# A nanobody against a DUF6894 domain-containing protein from Microvirga

The starting design was a nanobody (VHH) modelled against the strands and adjoining loops of a DUF6894 domain-containing protein from Microvirga.

Target sequence, possibly one domain of the protein: MAHCYFDVLNGKQVMRDDEGSEFDSLDTAVQGVARSAAEIGTDRLAKSDTSHVVIVVRDEQDQRACTVTASMKIDWHDQSPQTYHLWSA

Starting nanobody: QVQLQESGGGLVQAGGSLRLSCAASGTISNILVTGWYRQAPGKEREFVATISNIDIKEYADSVKGRFTISRDNAKNTVYLQMNSLKPEDTAVYYCAVFMLAVSPSGGLEEYWGQGTQVTVSS

The predicted pose of the binder on its target:
Amino acid sequence: MAHCYFDVLNGKQVMRDDEGSEFDSLDTAVQGVARSAAEIGTDRLAKSDTSHVVIVVRDEQDQRACTVTASMKIDWHDQSPQTYHLWSA
Amino acid sequence: QVQLQESGGGLVQAGGSLRLSCAASGTISNILVTGWYRQAPGKEREFVATISNIDIKEYADSVKGRFTISRDNAKNTVYLQMNSLKPEDTAVYYCAVFMLAVSPSGGLEEYWGQGTQVTVSS
């Protein structure tokens, strides 16, 4: 059993976890955090072309165990610009 | 511990440009994200732009296409190039960093600059 704390940086703000959660092991906690980081990053892509999420896992001794980073980017391939300005109005 | 030195604010005519600088010193290897935030009189502080340590950039909708954030790693400085300025951009601009604590017994920390005034006249 491991009690872990998760601090989240979601691209523009930090949220500290003062309560923590119980997990079967540190490895289980890290795998769950990796999935959570990806989910947060995906939700941010619904509102933006980029996301950068960092989650820091701290153990019961307040030691950093790992940092999980999820970064995603949508690169749109453009429409021909000649179309838009010739036919508007 | 990180110290931030902001510069580049001032008075500019609408349609003009300014470049803000945020120089970081101290334990800068732990910085994950650096950003710019602004607060106009009577309003809440709002997000403007961020750049991560792997160059992922995000912008507020109100500044997209006009503002560009960049980083010079040799100088440990983050810049905000502000073009096509509008009176609505008038605010105190703050630099902030979000980082891993220097101590391995800490998590994420944030540090803020003192702010630099940007005034855009009509």
């Amino acid at each position: 059993m491991a009690h872990c704390y998760f601090d989240v940086l979601n691209g523009k703000q930090v949220m500290r976890d003062d309560e923590g959660s119980e997990f079967d092991s540190l490895d289980t906690a890290v795998q769950g955090v990796a999935r959570s980081a990806a989910e947060i990053g995906t939700d941010r892509l619904a509102k933006s072309d980029t996301s950068h999420v960092v989650i820091v896992v701290r153990d019961e001794q307040d030691q950093r165990a790992c940092t999980v980073t999820a970064s995603m980017k949508i690169d749109w391939h453009d429409q021909s610009p000649q179309t838009y300005h010739l036919w508007s109005a | 511990q990180v110290q931030l030195q902001e510069s580049g604010g001032g008075l500019v005519q609408a349609g003009g440009s300014l470049r803000l600088s945020c120089a970081a010193s101290g334990t800068i290897s732990n910085i994950l994200v650096t950003g710019w935030y602004r607060q106009a009189p009577g309003k809440e502080r709002e997000f403007v732009a961020t750049i991560s340590n792997i160059d992922i950039k995000e912008y507020a909708d109100s500044v997209k296409g006009r503002f560009t954030i960049s980083r010079d790693n040799a100088k440990n400085t983050v810049y905000l190039q502000m073009n096509s300025l509008k009176p609505e951009d008038t605010a105190v601009y703050y630099c902030a960093v979000f980082m891993l604590a220097v101590s391995p017994s800490g998590g994420l920390e944030e540090y803020w600059g003192q702010g630099t005034q940007v005034t855009v006249s009509s």

Numbering runs sequentially along each chain, not by an antibody scheme. The binder's L32 and V33 in CDR1, with F98 and L108 in CDR3, gathered around target L9. CDR2 rested on target H52, and its E58 formed a salt bridge with target R44. The CDR3 backbone hydrogen-bonded to target R64, while framework residues Y37 and F47 met target K12.

All structures and effects on binding described here were computed by a predictive model, not measured in a laboratory.

## Trial 1: L100→E

The edit L100→E weakened predicted binding, and the starting design remained the current lead. This CDR3 leucine had rested against target R64. Glutamate could in principle pair with that arginine, but the variant could not be placed reliably, leaving the cause unclear.

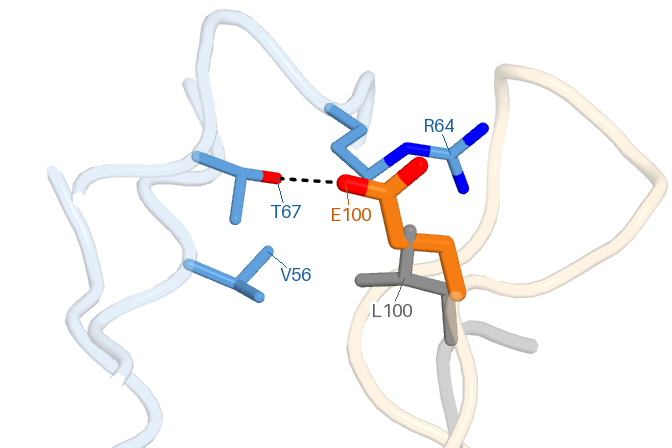
L100→E near target V56, R64 and T67, with the old side chain gray, the new one orange and target residues blue. Throughout, dashed lines are the polar contacts of just the one model drawn; the discussion ignores those that don't recur across predictions.

## Trial 2: V33→L + G106→A + G107→V + L108→V

Combining V33→L + G106→A + G107→V + L108→V brought a large predicted loss. Binder V33 had touched target L9, the G106 backbone had bonded to target R64, and L108 had nestled among target D7, V8, L9, V14 and V56. No dependable complex emerged. Shortening the leucine or restricting the flexible glycine pair may have disrupted CDR3, but no single edit could be blamed.

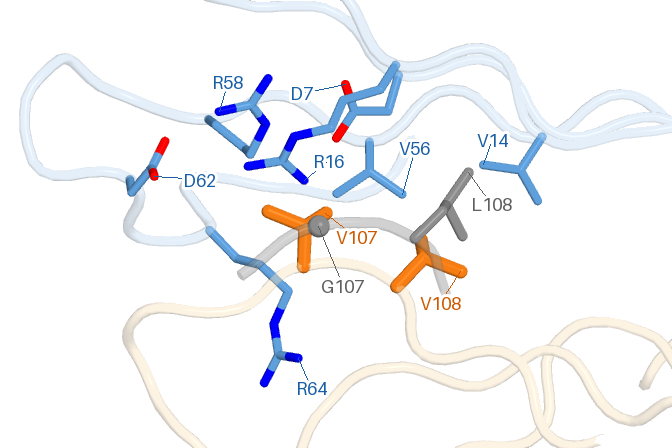
L108→V and G107→V beside target D7, V14, R16, V56 and R64.

## Trial 3: I54→E

With I54→E, predicted binding was essentially unchanged, and the current lead stood. This CDR2 position traded packing against target H52 for a hydrogen bond to target S71, while binder Y37 lost its bond to the target K12 backbone. The new polar contact may have roughly offset those losses.

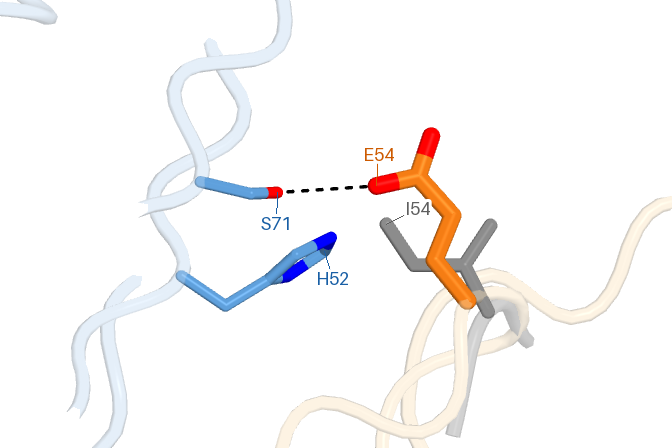
I54→E with target H52 and S71.

## Trial 4: I56→L

I56→L gave a predicted gain, and the variant became the current lead. In CDR2, isoleucine had leaned on target H52, whereas leucine lay against target T50, S71 and K73. The two side chains are equal in size but branch at different carbons, suggesting that leucine's shape better suited this strand surface.

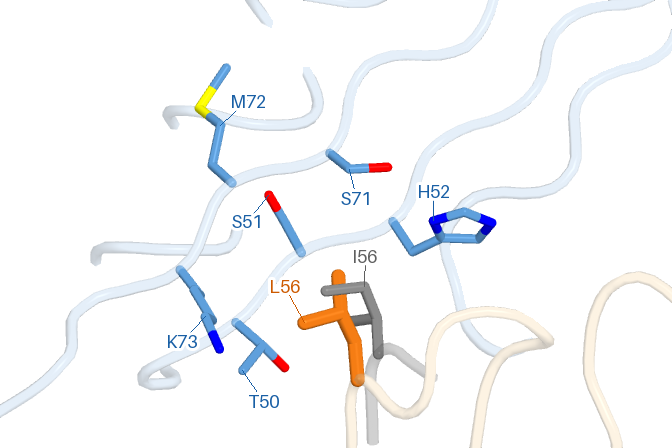
I56→L among target T50, H52, S71 and K73.

## Trial 5: L100→E

Repeated with L56 in place, L100→E made no appreciable difference to predicted binding and was not kept. Where leucine had simply touched target R64, glutamate formed a salt bridge with it, packed against target V56 and T67, and hydrogen-bonded to T67. Binder F98 lost a contact with target Q13. The cost of stripping water from a carboxylate may have cancelled the benefit of its new partners.

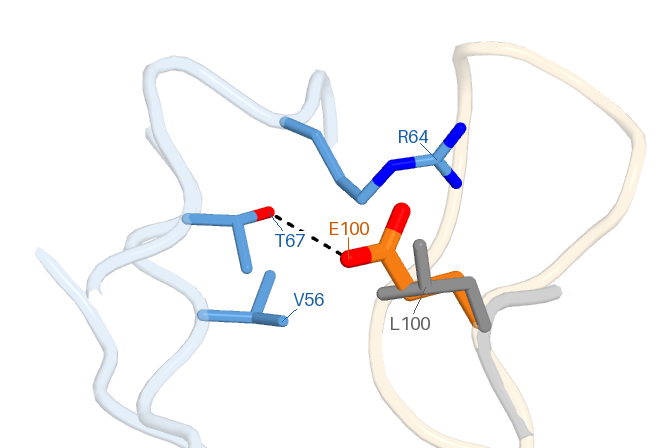
L100→E beside target V56, R64 and T67.

## Trial 6: L108→K

Predicted binding was far weaker after L108→K. The leucine had filled a largely nonpolar patch around target V8, L9, V14 and V56, with its backbone bonded to target D7 and R16. The variant had no reliable placement, plausibly because a charged lysine suited that patch poorly.

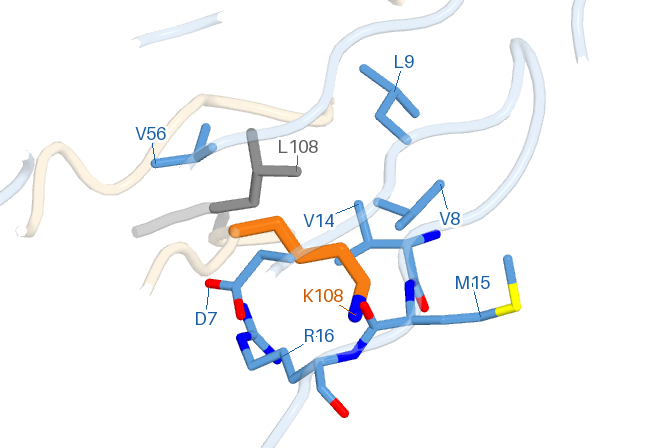
L108→K laid onto the current lead's pose, with target D7, V8, L9, V14 and V56.

## Trial 7: L100→S

L100→S produced a large predicted loss. It removed the leucine that had met target R64, and the resulting complex was too uncertain to interpret. Since glutamate had been tolerated in the same background, serine's short reach seemed a likelier problem than its polarity.

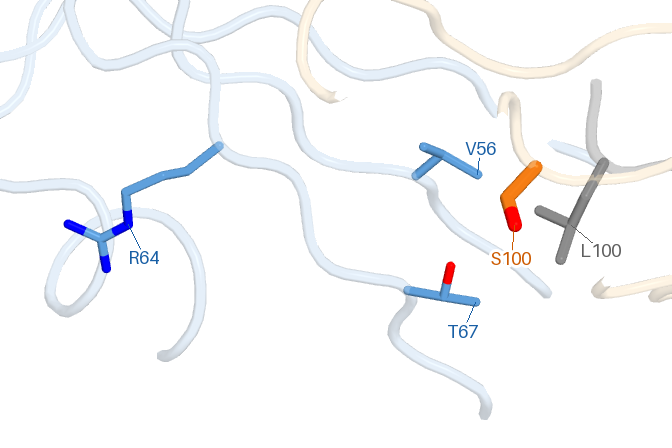
L100→S near target V56, R64 and T67.

## Trial 8: E58→W

E58→W made predicted binding much weaker. The CDR2 glutamate had paired with target R44 and touched target S48. Tryptophan removed the negative charge and added a bulky ring. Either could have mattered, and no trustworthy arrangement emerged to distinguish them.

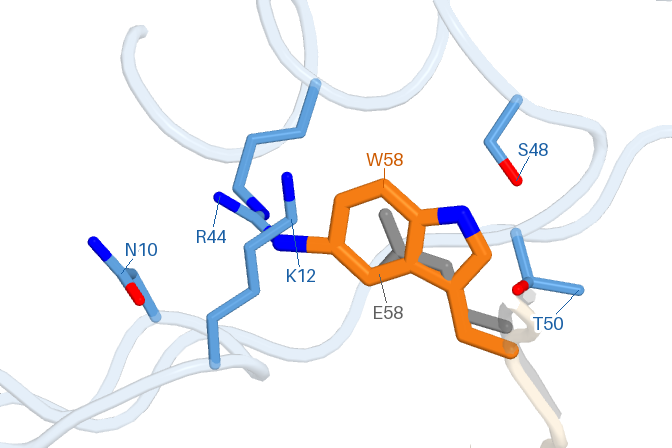
E58→W with target K12, R44, S48 and T50.

## Trial 9: S52→K + L56→F + E58→F + P104→N

A large predicted loss followed S52→K + L56→F + E58→F + P104→N. Binder S52 had contacted target H52, L56 had covered target T50, S71 and K73, and P104 had shared a backbone hydrogen bond with target R64. The variant's position was unresolved. Again losing the salt bridge from E58 to target R44 was one plausible cause, and crowding from three larger CDR2 side chains was another.

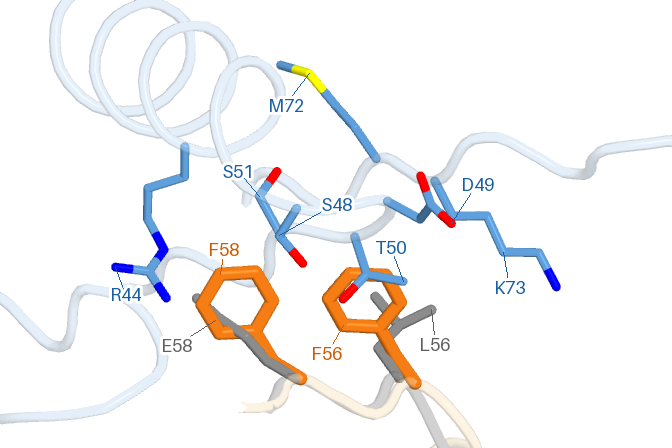
L56→F and E58→F laid onto the current lead's pose, near target R44, S48, T50 and K73.

## Trial 10: V33→T + I54→E + K57→A + L100→E

Together, V33→T + I54→E + K57→A + L100→E strengthened predicted binding, and all four entered the current lead. Binder E54 exchanged packing on target H52 for a hydrogen bond to S71, and E100 exchanged packing on target R64 for one to T67. Binder A57 kept the backbone bond to target T50, which needed no lysine side chain. Binder T33 only grazed target L9, where valine had packed, and F98 lost target Q13.

Carboxylates suit the hydroxyl groups of serine and threonine, but neither glutamate had helped alone, so the gain could be credited only to the combination.

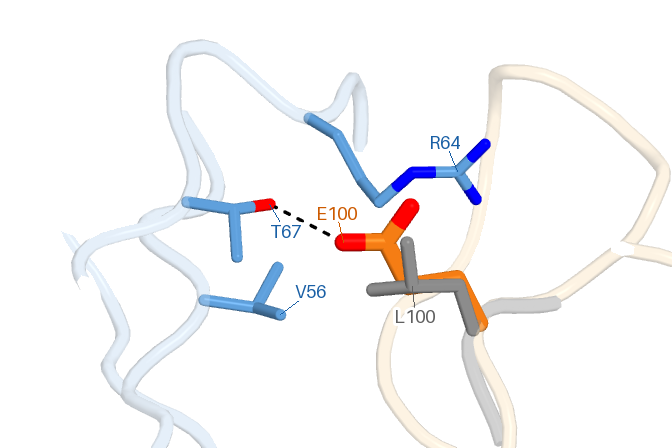
The L100→E edit alongside target V56, R64 and T67.

## Trial 11: E100→H

E100→H left predicted binding far weaker. Histidine lay against target V56 but lacked glutamate's hydrogen bond to target T67. Elsewhere, binder L32 lost target L9, F98 lost target K12, and the A101 backbone lost its bond to target R64. These scattered losses suggested that accommodating the rigid ring shifted the binder's loops.

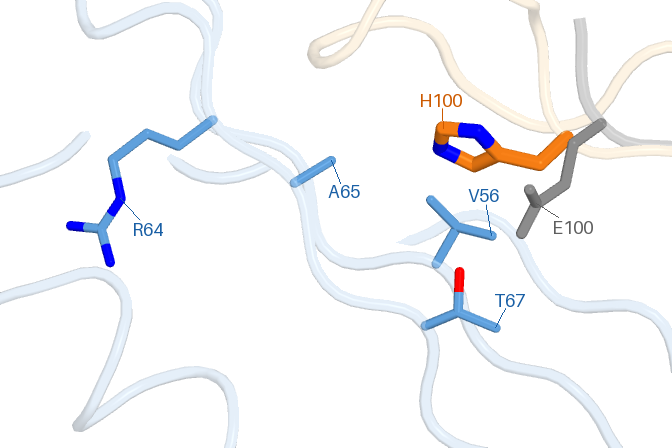
E100→H among target V56, R64, A65 and T67.

## Trial 12: I28→T

I28→T yielded a predicted gain and was carried into the current lead. Neither residue at this CDR1 position touched the target consistently, although binder E100 gained packing against target T67. An indirect effect on loop shape was possible, but the direct contacts did not explain the result.

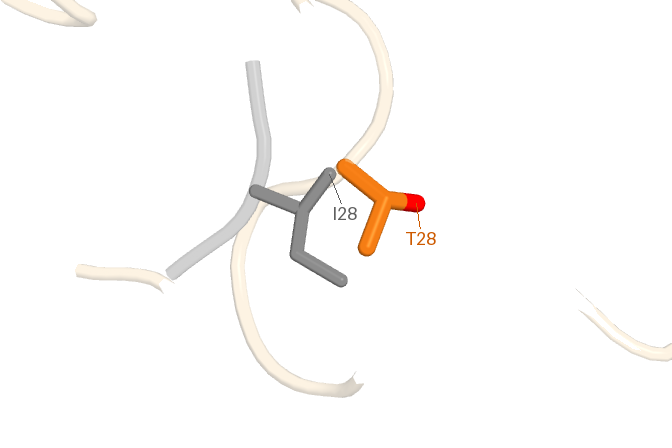
I28→T, with no target residue close enough to be drawn.

## Trial 13: T33→V + L56→I + A57→K + V102→P

Predicted binding weakened with T33→V + L56→I + A57→K + V102→P. Binder V33 regained target L9 and K57 kept the backbone bond to target T50, but I56 held only target T50 and H52, giving up S71 and K73. P102 lost valine's glancing contact with target R64. Binder S105 gained a backbone bond to that arginine, while E100 slipped from target V56. Reversing the favorable I56→L edit may have contributed, though this trial did not isolate it.

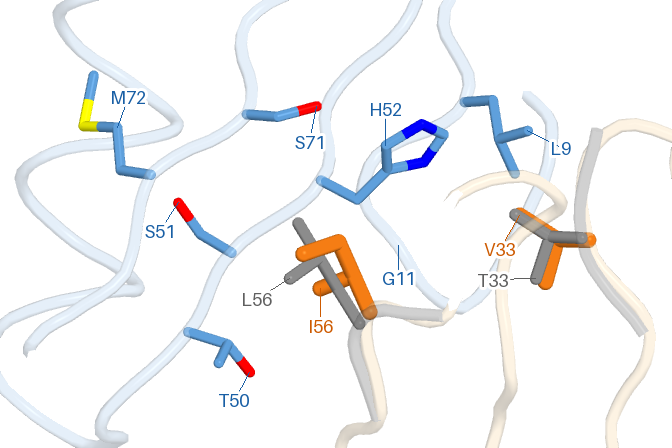
L56→I and T33→V with target L9, T50, H52 and S71.

## Trial 14: G107→L

G107→L caused a large predicted loss. The CDR3 glycine had only brushed the target, whereas leucine pressed against target R16 and R58. However, neighboring binder G106 lost its hydrogen bond to the target D62 backbone. Glycine probably allowed a loop shape worth more than the added packing.

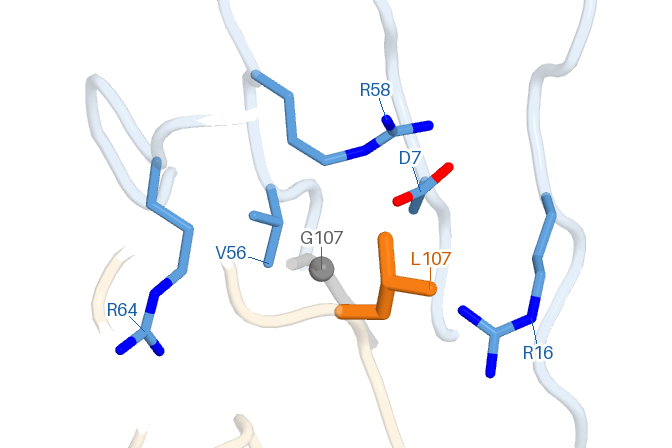
G107→L beside target D7, R16, V56, R58 and R64.

## Trial 15: F98→Y + V102→Q + S103→W + S105→N

With F98→Y + V102→Q + S103→W + S105→N, predicted binding fell sharply. Binder Y98 retained target L9 and V14 but lost K12. Q102 made no lasting contact, and N105 remained as peripheral as serine had been. The binder backbone at 103 and 106 stopped bonding to target R64, although E100 gained packing and a salt bridge there. That pairing apparently could not offset the losses, but the edits' separate effects were unknown.

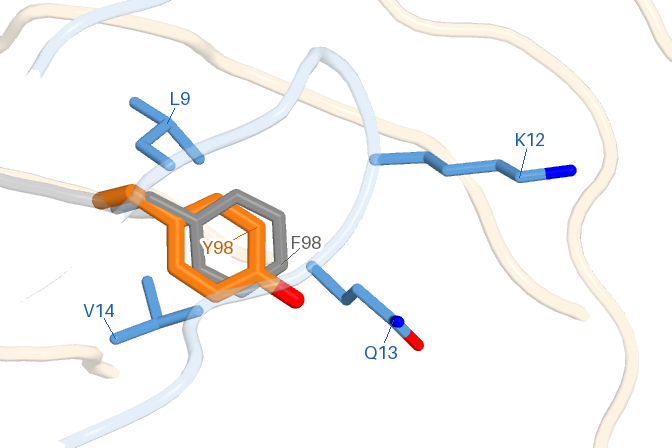
F98→Y near target L9, K12, Q13 and V14.

## Trial 16: A57→I + E58→P + L108→R + E109→D

A57→I + E58→P + L108→R + E109→D resulted in a large predicted loss. Binder A57 had bonded to target T50 through its backbone, and E109 had only skimmed target R16. The other edits removed the charge partner of target R44 and put a charge where L108 had met the nonpolar patch. No reliable complex was obtained, but the earlier single edits made positions 58 and 108 the likeliest causes.

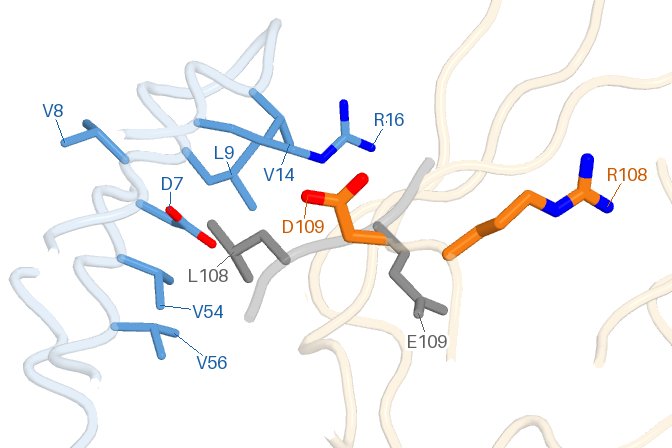
L108→R and E109→D laid onto the current lead's pose, with target D7, L9, V14, R16 and V56.

## The final design and what the target favored

The best design came from trial 12 and carried I28→T + V33→T + I54→E + I56→L + K57→A + L100→E. Its predicted binding was far stronger than the starting design's, and its interface was modelled with confidence.

Final nanobody: QVQLQESGGGLVQAGGSLRLSCAASGTTSNILTTGWYRQAPGKEREFVATISNEDLAEYADSVKGRFTISRDNAKNTVYLQMNSLKPEDTAVYYCAVFMEAVSPSGGLEEYWGQGTQVTVSS

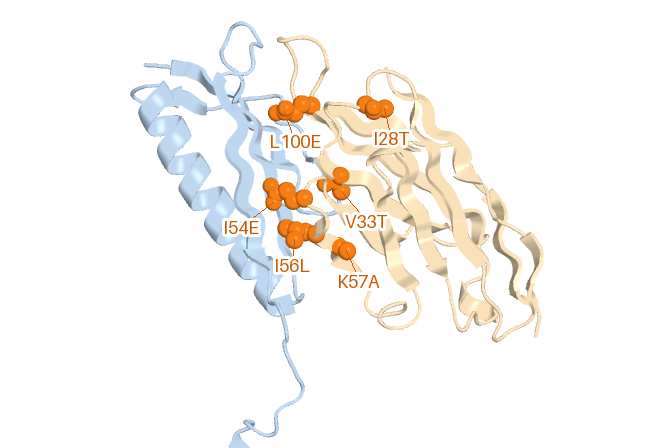
The final complex, with the target pale blue, the binder pale orange and side chains that differ from the start as orange spheres.

The predictions favored nonpolar cover around target L9, supplied by binder L32, F98 and L108. In CDR2, they favored leucine over isoleucine at 56 and a glutamate at 58 facing target R44. Binder E54 and E100 found hydroxyl partners in target S71 and T67, though they brought a predicted gain only together with T33 and A57. Threonine at binder position 28 helped without steady target contact.

The favored CDR3 held target D62 and R64 through its backbone and kept glycine at 107. The changes to avoid, by these predictions, were a positive charge at binder position 108, bulk at 107, serine or histidine at 100, and an aromatic ring in place of E58. New side-chain contacts were a poor trade when they cost CDR3 its backbone hydrogen bonds.